# Side-chain edits in a minibinder against Cdc6 from Halodesulfurarchaeum formicicum

Target, cell division control protein 6 (possibly a single domain): METASLDVQRDTLNRLNKHQSMVYQIVFEQGPLNPGSIFEQYADRMDDPRTQRTVRKYLRKLTEYDLLTAEGISQTREYSVVPGAPEPE

Starting binder, 84 residues: SPPRESEYTVEELEELIDRVEYQIGYQIRELKRFIEENRDDPGNPDVRRKARRKKRWIKRLKRFLEELYEALAAAKEREAAAAQ

Co-folded model of the target and the binder:
Amino acid sequence: METASLDVQRDTLNRLNKHQSMVYQIVFEQGPLNPGSIFEQYADRMDDPRTQRTVRKYLRKLTEYDLLTAEGISQTREYSVVPGAPEPE
Amino acid sequence: SPPRESEYTVEELEELIDRVEYQIGYQIRELKRFIEENRDDPGNPDVRRKARRKKRWIKRLKRFLEELYEALAAAKEREAAAAQ
Repeated sequence: METASLDVQRDTLNRLNKHQSMVYQIVFEQGPLNPGSIFEQYADRMDDPRTQRTVRKYLRKLTEYDLLTAEGISQTREYSVVPGAPEPE
Repeated sequence: SPPRESEYTVEELEELIDRVEYQIGYQIRELKRFIEENRDDPGNPDVRRKARRKKRWIKRLKRFLEELYEALAAAKEREAAAAQ
């Protein structure tokens, strides 16, 4: 009996730092969103925001972790949480 | 994305279905809130574009849910056959 991918998603989410968690929360709530819009909301919510370059790195990492999915090419790239993604904490 | 449905058990598919149903409900409520917040500016191209993208996302989630129900039926048949 295998539940590894569902449990792994929850475990990964619980191990994110506060900045990555905020980025995930924004995409969960407001996705699909482009990286610029995600950064704007992130910067508005955080007291100590990282740079937009760093937030774009978080988006790639969260995609590698199978928490986000990306669609579109280049300037039209938008992020959503994967179907069935866990709720943010 | 999660693996194709043939790799999941009945229990795993039921959990995934619950998650996707919650996700669809959440996104429908967010879409309704967004439309209400912008009711005084309904012709705004940015408002229309965002609503269209969200509607399209919800449609994709509903289509994925249909696939999960098909996979669940198949998984139930596999587990019933294995029990003989």

The site combined target helix residues L6, Q9, F28 and E29, a loop containing G31 and P32, strand residues E71, E78 and S80, and the loop from V82 to E87. The binder met it with two helices. From helix 1, R19 and Q23 hydrogen-bonded to the target backbone, and Y22 and Y26 lay against target F28. From helix 2, W57, L61 and F64 gathered around target P83, while R53 and R60 paired with glutamates.

All structures and binding effects described here were computed, and none was measured. Each mutant was compared with the parent sequence, the best design up to that point.

## V20M and W57E

With V20M in helix 1 and W57E in helix 2, predicted affinity fell. M20 made fuller contact with target P83 and G84 than valine had. However, tryptophan had covered target P32, S80 and P83, whereas glutamate reached only P32, and binder R60 lost its salt bridge to target E71. A carboxylate probably made a poor substitute for a broad ring beside prolines, though the two edits were not separated.

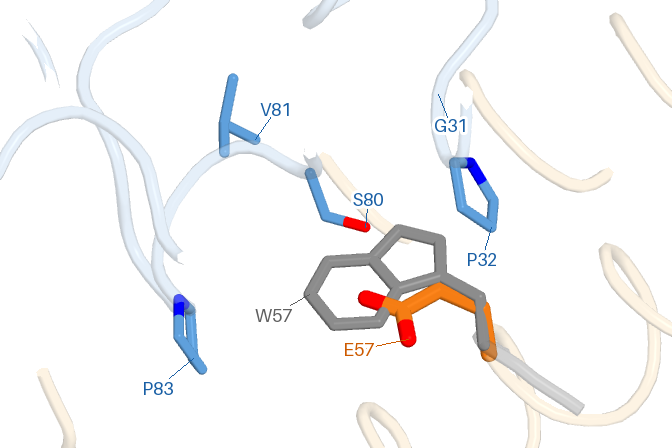
W57E near target P32, S80 and P83, with the old side chain gray, the new one orange and target residues blue. Throughout, dashed lines are the polar contacts of just the one model drawn; some don't hold up in repeat predictions, and the text doesn't count them.

## P3Y

P3Y, in the binder's N-terminal loop, left the ranking about the same. Neither proline nor tyrosine held a steady contact with the target, and the starting design remained the parent sequence.

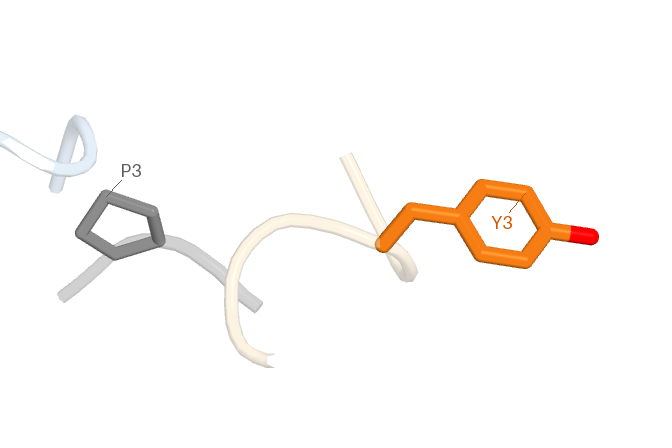
P3Y, with the old binder laid onto the new pose and no target residue near enough to draw.

## K50R, W57F and R60K

Three helix 2 edits, K50R, W57F and R60K, were together predicted to improve binding. R50 brushed target Q30 and L33, where lysine had made no lasting contact. F57 gave up target P83 but still covered P32 and S80, and K60 preserved the salt bridge to target E71. Charge and aromatic character were thus conserved. No single edit could be credited, and all three were carried forward.

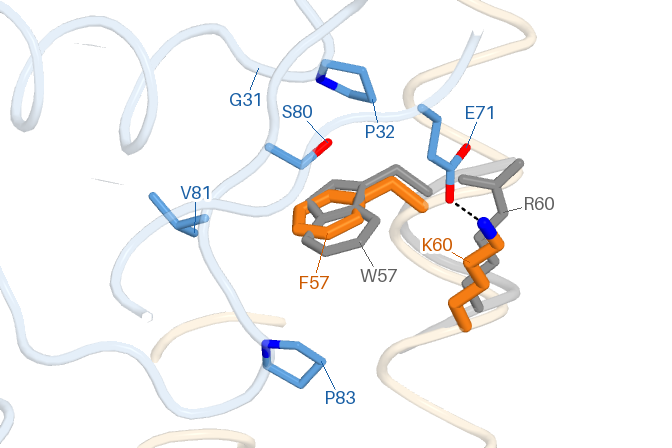
W57F and R60K with target P32, E71, S80 and P83.

## Y26Q, R50L and F57L

The mutant combining Y26Q in helix 1 with R50L and F57L in helix 2 ranked far lower. It could not be placed reliably on the target, so its contacts were unknown. The edits removed the ring against target F28 and E29, the ring against P32 and S80, and the positive charge near Q30. Losing support on both helices at once may explain the result.

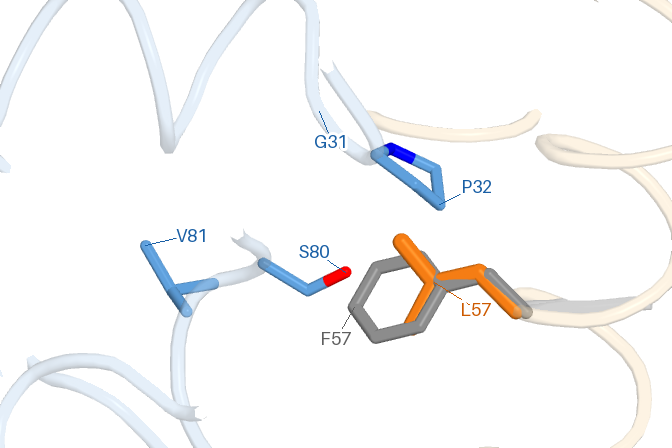
F57L near target P32 and S80, with the mutant laid onto the earlier design's pose.

## Y26R and E30N

Predicted affinity dropped sharply with Y26R and E30N, both in helix 1. R26 kept tyrosine's contact with target F28 but not with E29, despite its complementary charge. N30 grazed target E29, Q30 and G31, where glutamate had grazed only E29. Binder K54 switched its backbone hydrogen bond from target G31 to Q30, and binder R19 lost its bond to the backbone of target L6. The disturbance therefore reached beyond the edited positions.

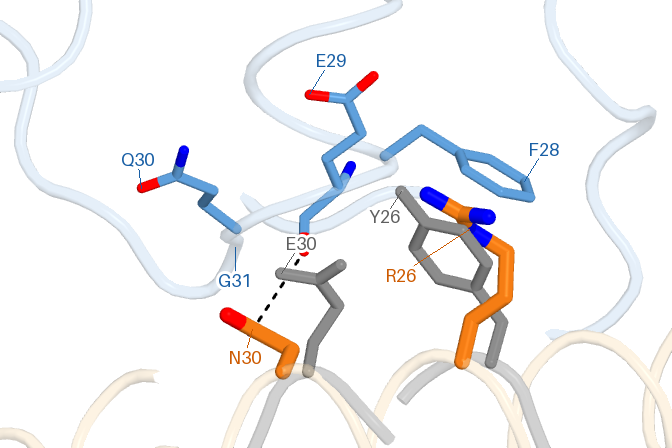
Y26R and E30N beside target F28, E29, Q30 and G31.

## Y8Q and K54S

Pairing Y8Q in the N-terminal loop with K54S in helix 2 was expected to hurt considerably. Q8 hydrogen-bonded to target T3, replacing tyrosine's faint contacts with M1 and L6. S54 lost lysine's bond to the target G31 backbone, presumably for lack of reach. Binder E15 also left target L6, and R19 lost its backbone bond there. New contacts elsewhere, including a salt bridge from binder R56 to target E78, did not compensate.

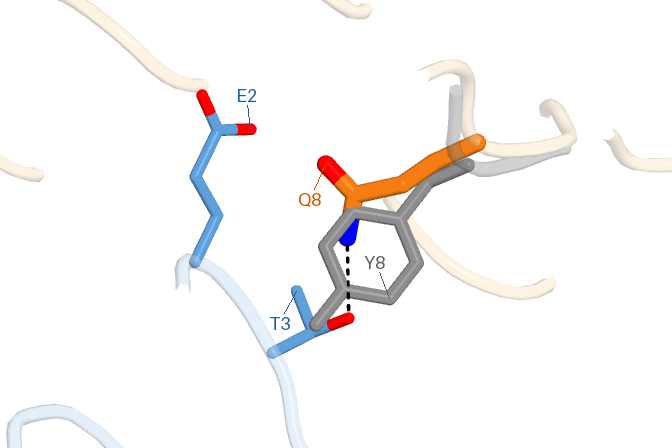
Y8Q near target E2 and T3, with the old binder laid onto the new pose.

## E5A and F57L

E5A in the N-terminal loop and F57L in helix 2 were predicted to impair binding. Position 5 had no steady target contact in either form. Leucine retained target P32 but lost S80, making F57L the likelier cause. A branched aliphatic side chain apparently covered this patch less well than a flat ring.

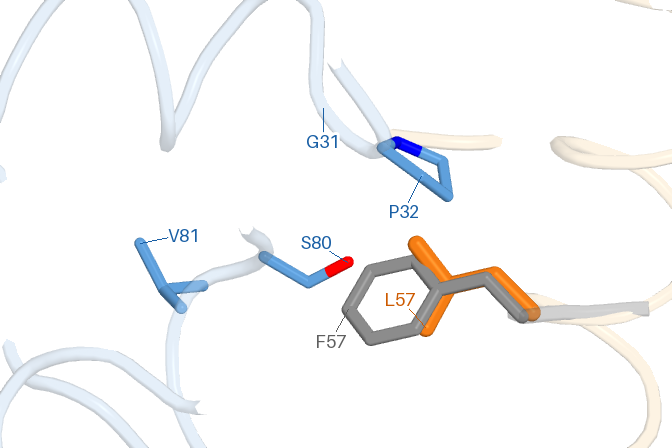
F57L with target G31, P32, S80 and V81.

## R19V and V20N

The adjacent helix 1 edits R19V and V20N ranked lower. Arginine had hydrogen-bonded to target Q9 and the backbones of L6 and G84. Valine still rested against L6 and G84, but its side chain could donate no hydrogen bonds. N20, replacing a valine that scarcely met the target, bonded to the G84 backbone. Arginine's network was probably worth more than this gain, even with the like charge of target R10 nearby.

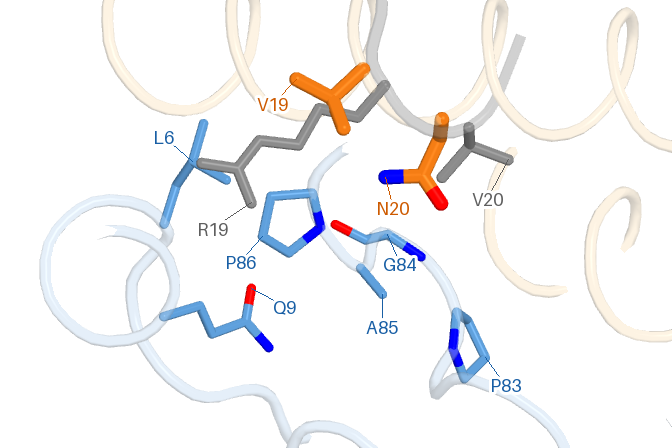
R19V and V20N among target L6, Q9, P83 and G84.

## R53S

Predicted affinity rose with R53S alone, in helix 2. Arginine had lain against target E78 and formed a salt bridge with it. Serine hydrogen-bonded to the same glutamate and also fitted against target P32. Exposed salt bridges often contribute little after the costs of shedding water and ordering a long side chain, so a compact donor may have suited this spot better. S53 joined the parent sequence.

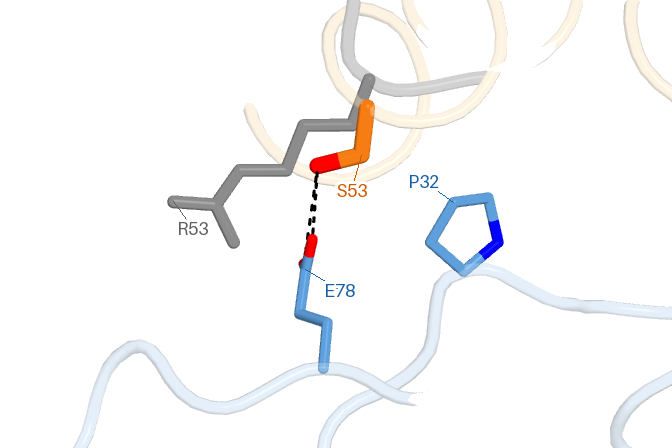
R53S with target P32 and E78.

## P3Y and Y8M

P3Y and Y8M, both in the N-terminal loop, were expected to help. Where proline had been unengaged, Y3 lay against target L6 and hydrogen-bonded to Q9 and the P83 backbone, as suits a ring with a polar tip. M8 only skimmed target T3, giving up tyrosine's contact with E2. Elsewhere, binder P2 reached target D66, Q23 met P83, and R56 paired with E78.

P3Y alone had made little difference earlier, so its engagement may have depended on M8 or on the intervening helix 2 edits. Both loop edits were kept.

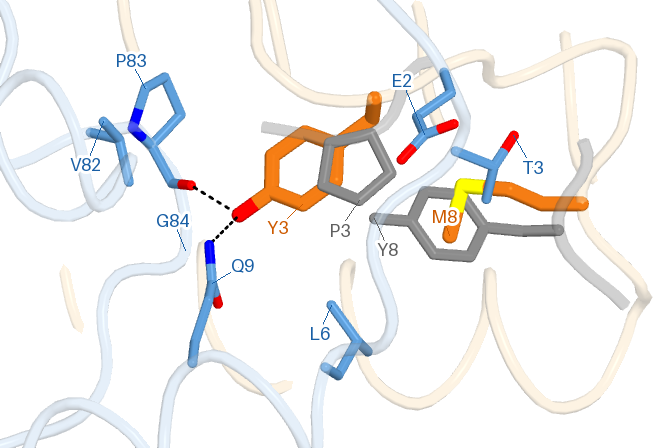
P3Y and Y8M near target E2, T3, L6, Q9 and P83.

## E30N and Y69N

This mutant, with E30N in helix 1 and Y69N in helix 2, ranked lower. Position 69 had no steady target contact before or after. N30 turned a marginal contact with target E29 into a backbone hydrogen bond, and binder L16 and Y22 gained contacts. However, binder K54 again moved from target G31 to Q30, R50 lost a hydrogen bond to Q30, and R56 parted from E78. These helix 2 changes plausibly outweighed the gains.

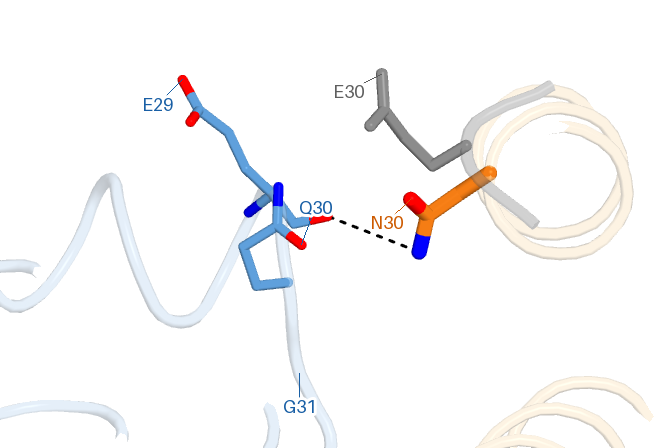
E30N beside target E29, Q30 and G31.

## E30N

On its own, E30N in helix 1 was predicted to impair binding. N30 made only glancing contacts with target E29, Q30 and G31, and the same changes at binder R50, K54 and R56 recurred. Although binder E30 hardly touched the target, it evidently mattered, perhaps because its negative charge helped position the basic side chains of helix 2.

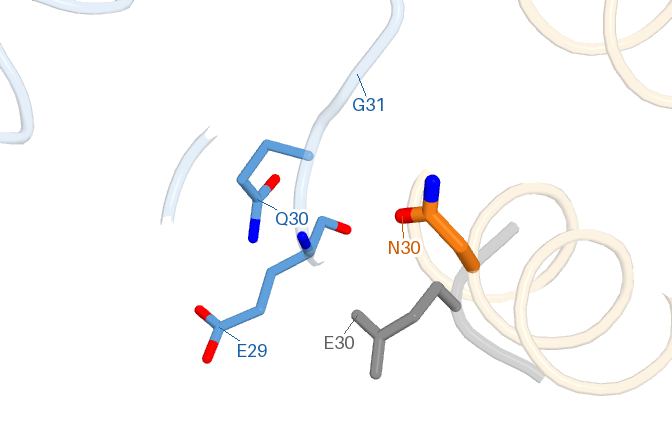
E30N with target E29, Q30 and G31.

## S6D, Y26R and I35L

Predicted affinity declined with S6D in the N-terminal loop plus Y26R and I35L in helix 1. Positions 6 and 35 held no steady target contact in either form. R26 again kept target F28 and lost E29, while binder E15 gained a salt bridge to target R10. The missing tyrosine ring was the most apparent cause, although effects on the binder's own fold could not be excluded.

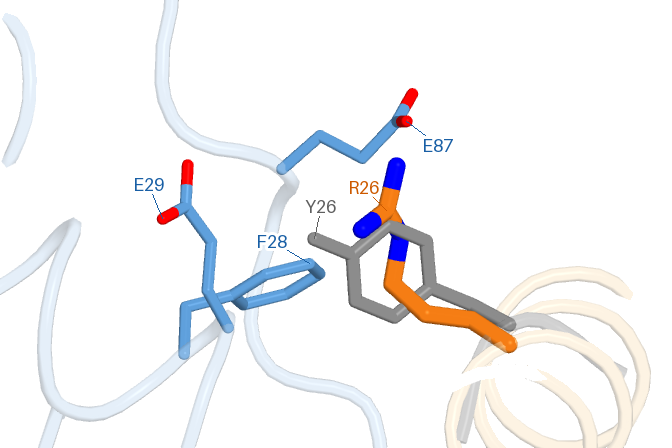
Y26R near target F28, E29 and E87.

## Y26R and E30N in the updated parent sequence

The helix 1 pair Y26R and E30N was expected to hurt here too, though less severely than before. R26 contacted only target F28, and N30 bonded to the E29 backbone. Binder E15 gained target R10 and K54 gained Q30, but Q27 lost its bond to the F28 backbone and R50 left Q30 and L33. The pair again seemed to unsettle its neighbours.

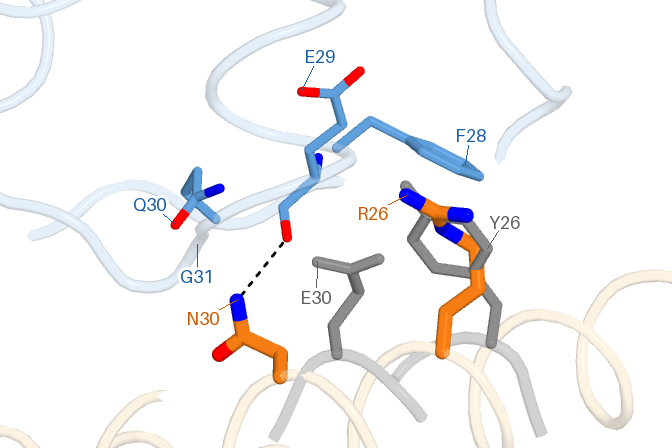
Y26R and E30N against target F28, E29, Q30 and G31.

## R4I, F57A and F64I

Combining R4I in the N-terminal loop with F57A and F64I in helix 2 gave a far lower ranking. A57 retained target P32 but not S80, while I64 still met P83. I4 lost arginine's slight contact with target E2. Nearby, binder P2 left target D66, and Y3 exchanged L6 and Q9 for contact against P83. Both the smaller helix side chains and the rearranged loop could have contributed.

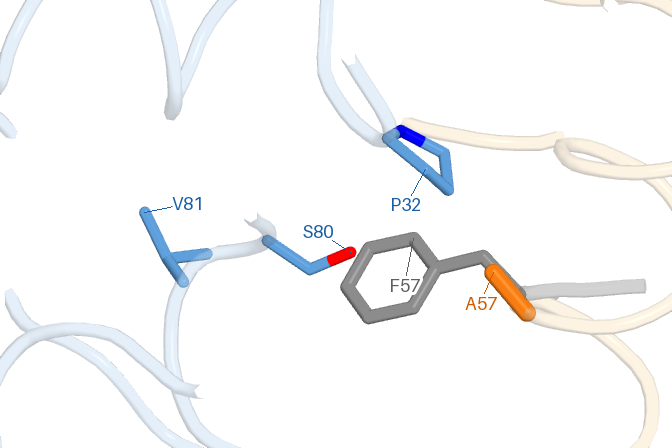
F57A with target P32, S80 and V81.

## Y3D and F57Y

With Y3D in the N-terminal loop and F57Y in helix 2, predicted affinity fell. Y57 preserved the ring's contacts with target P32 and S80 and added a hydrogen bond to the V81 backbone. D3 lost all of tyrosine's contacts, and the pairings of binder P2 with target D66 and R56 with E78 disappeared. Y3D was the more plausible cause, leaving the value of F57Y unresolved.

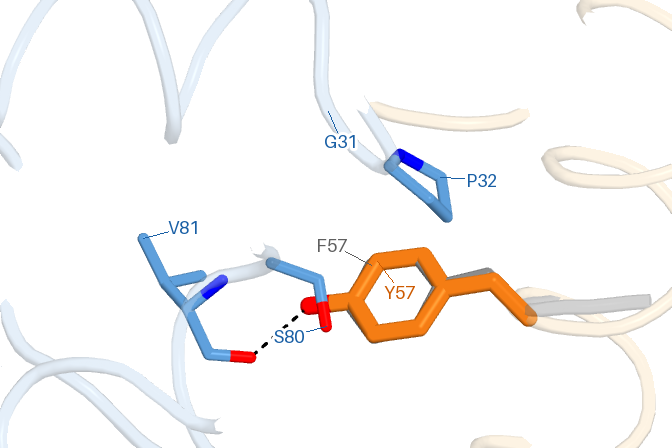
F57Y with target P32, S80 and V81.

## What the target wants from a binder

The best design carried P3Y, Y8M, K50R, R53S, W57F and R60K. It ranked far higher than the start, with a confidently predicted interface.

Final binder: SPYRESEMTVEELEELIDRVEYQIGYQIRELKRFIEENRDDPGNPDVRRRARSKKRFIKKLKRFLEELYEALAAAKEREAAAAQ

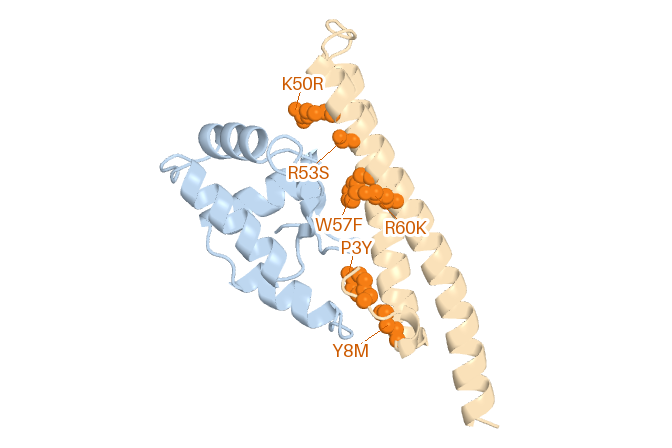
The final complex, with the target pale blue, the binder pale orange and side chains differing from the start as orange spheres.

The predictions favored aromatic rings at binder position 57, over target P32 and S80, and at 26, against F28 and E29. They also favored Y3, in the presence of M8, reaching target L6, Q9 and P83. Binder L61 and F64 supplied further nonpolar cover for target P83.

Polar recognition rested on long donors reaching the target backbone: binder R19 to L6 and G84, and K54 to G31, supported by the unedited Q23 and Q27. Binder R50 met target Q30, and R56 and K60 paired with target E78 and E71, but at position 53 a small serine was preferred to arginine.

The predictions argued against removing the rings, shortening R19 or K54, or placing acids at 3 or 57, though this evidence came from combined edits. They argued more directly against replacing binder E30 with asparagine, despite its marginal contact with the target.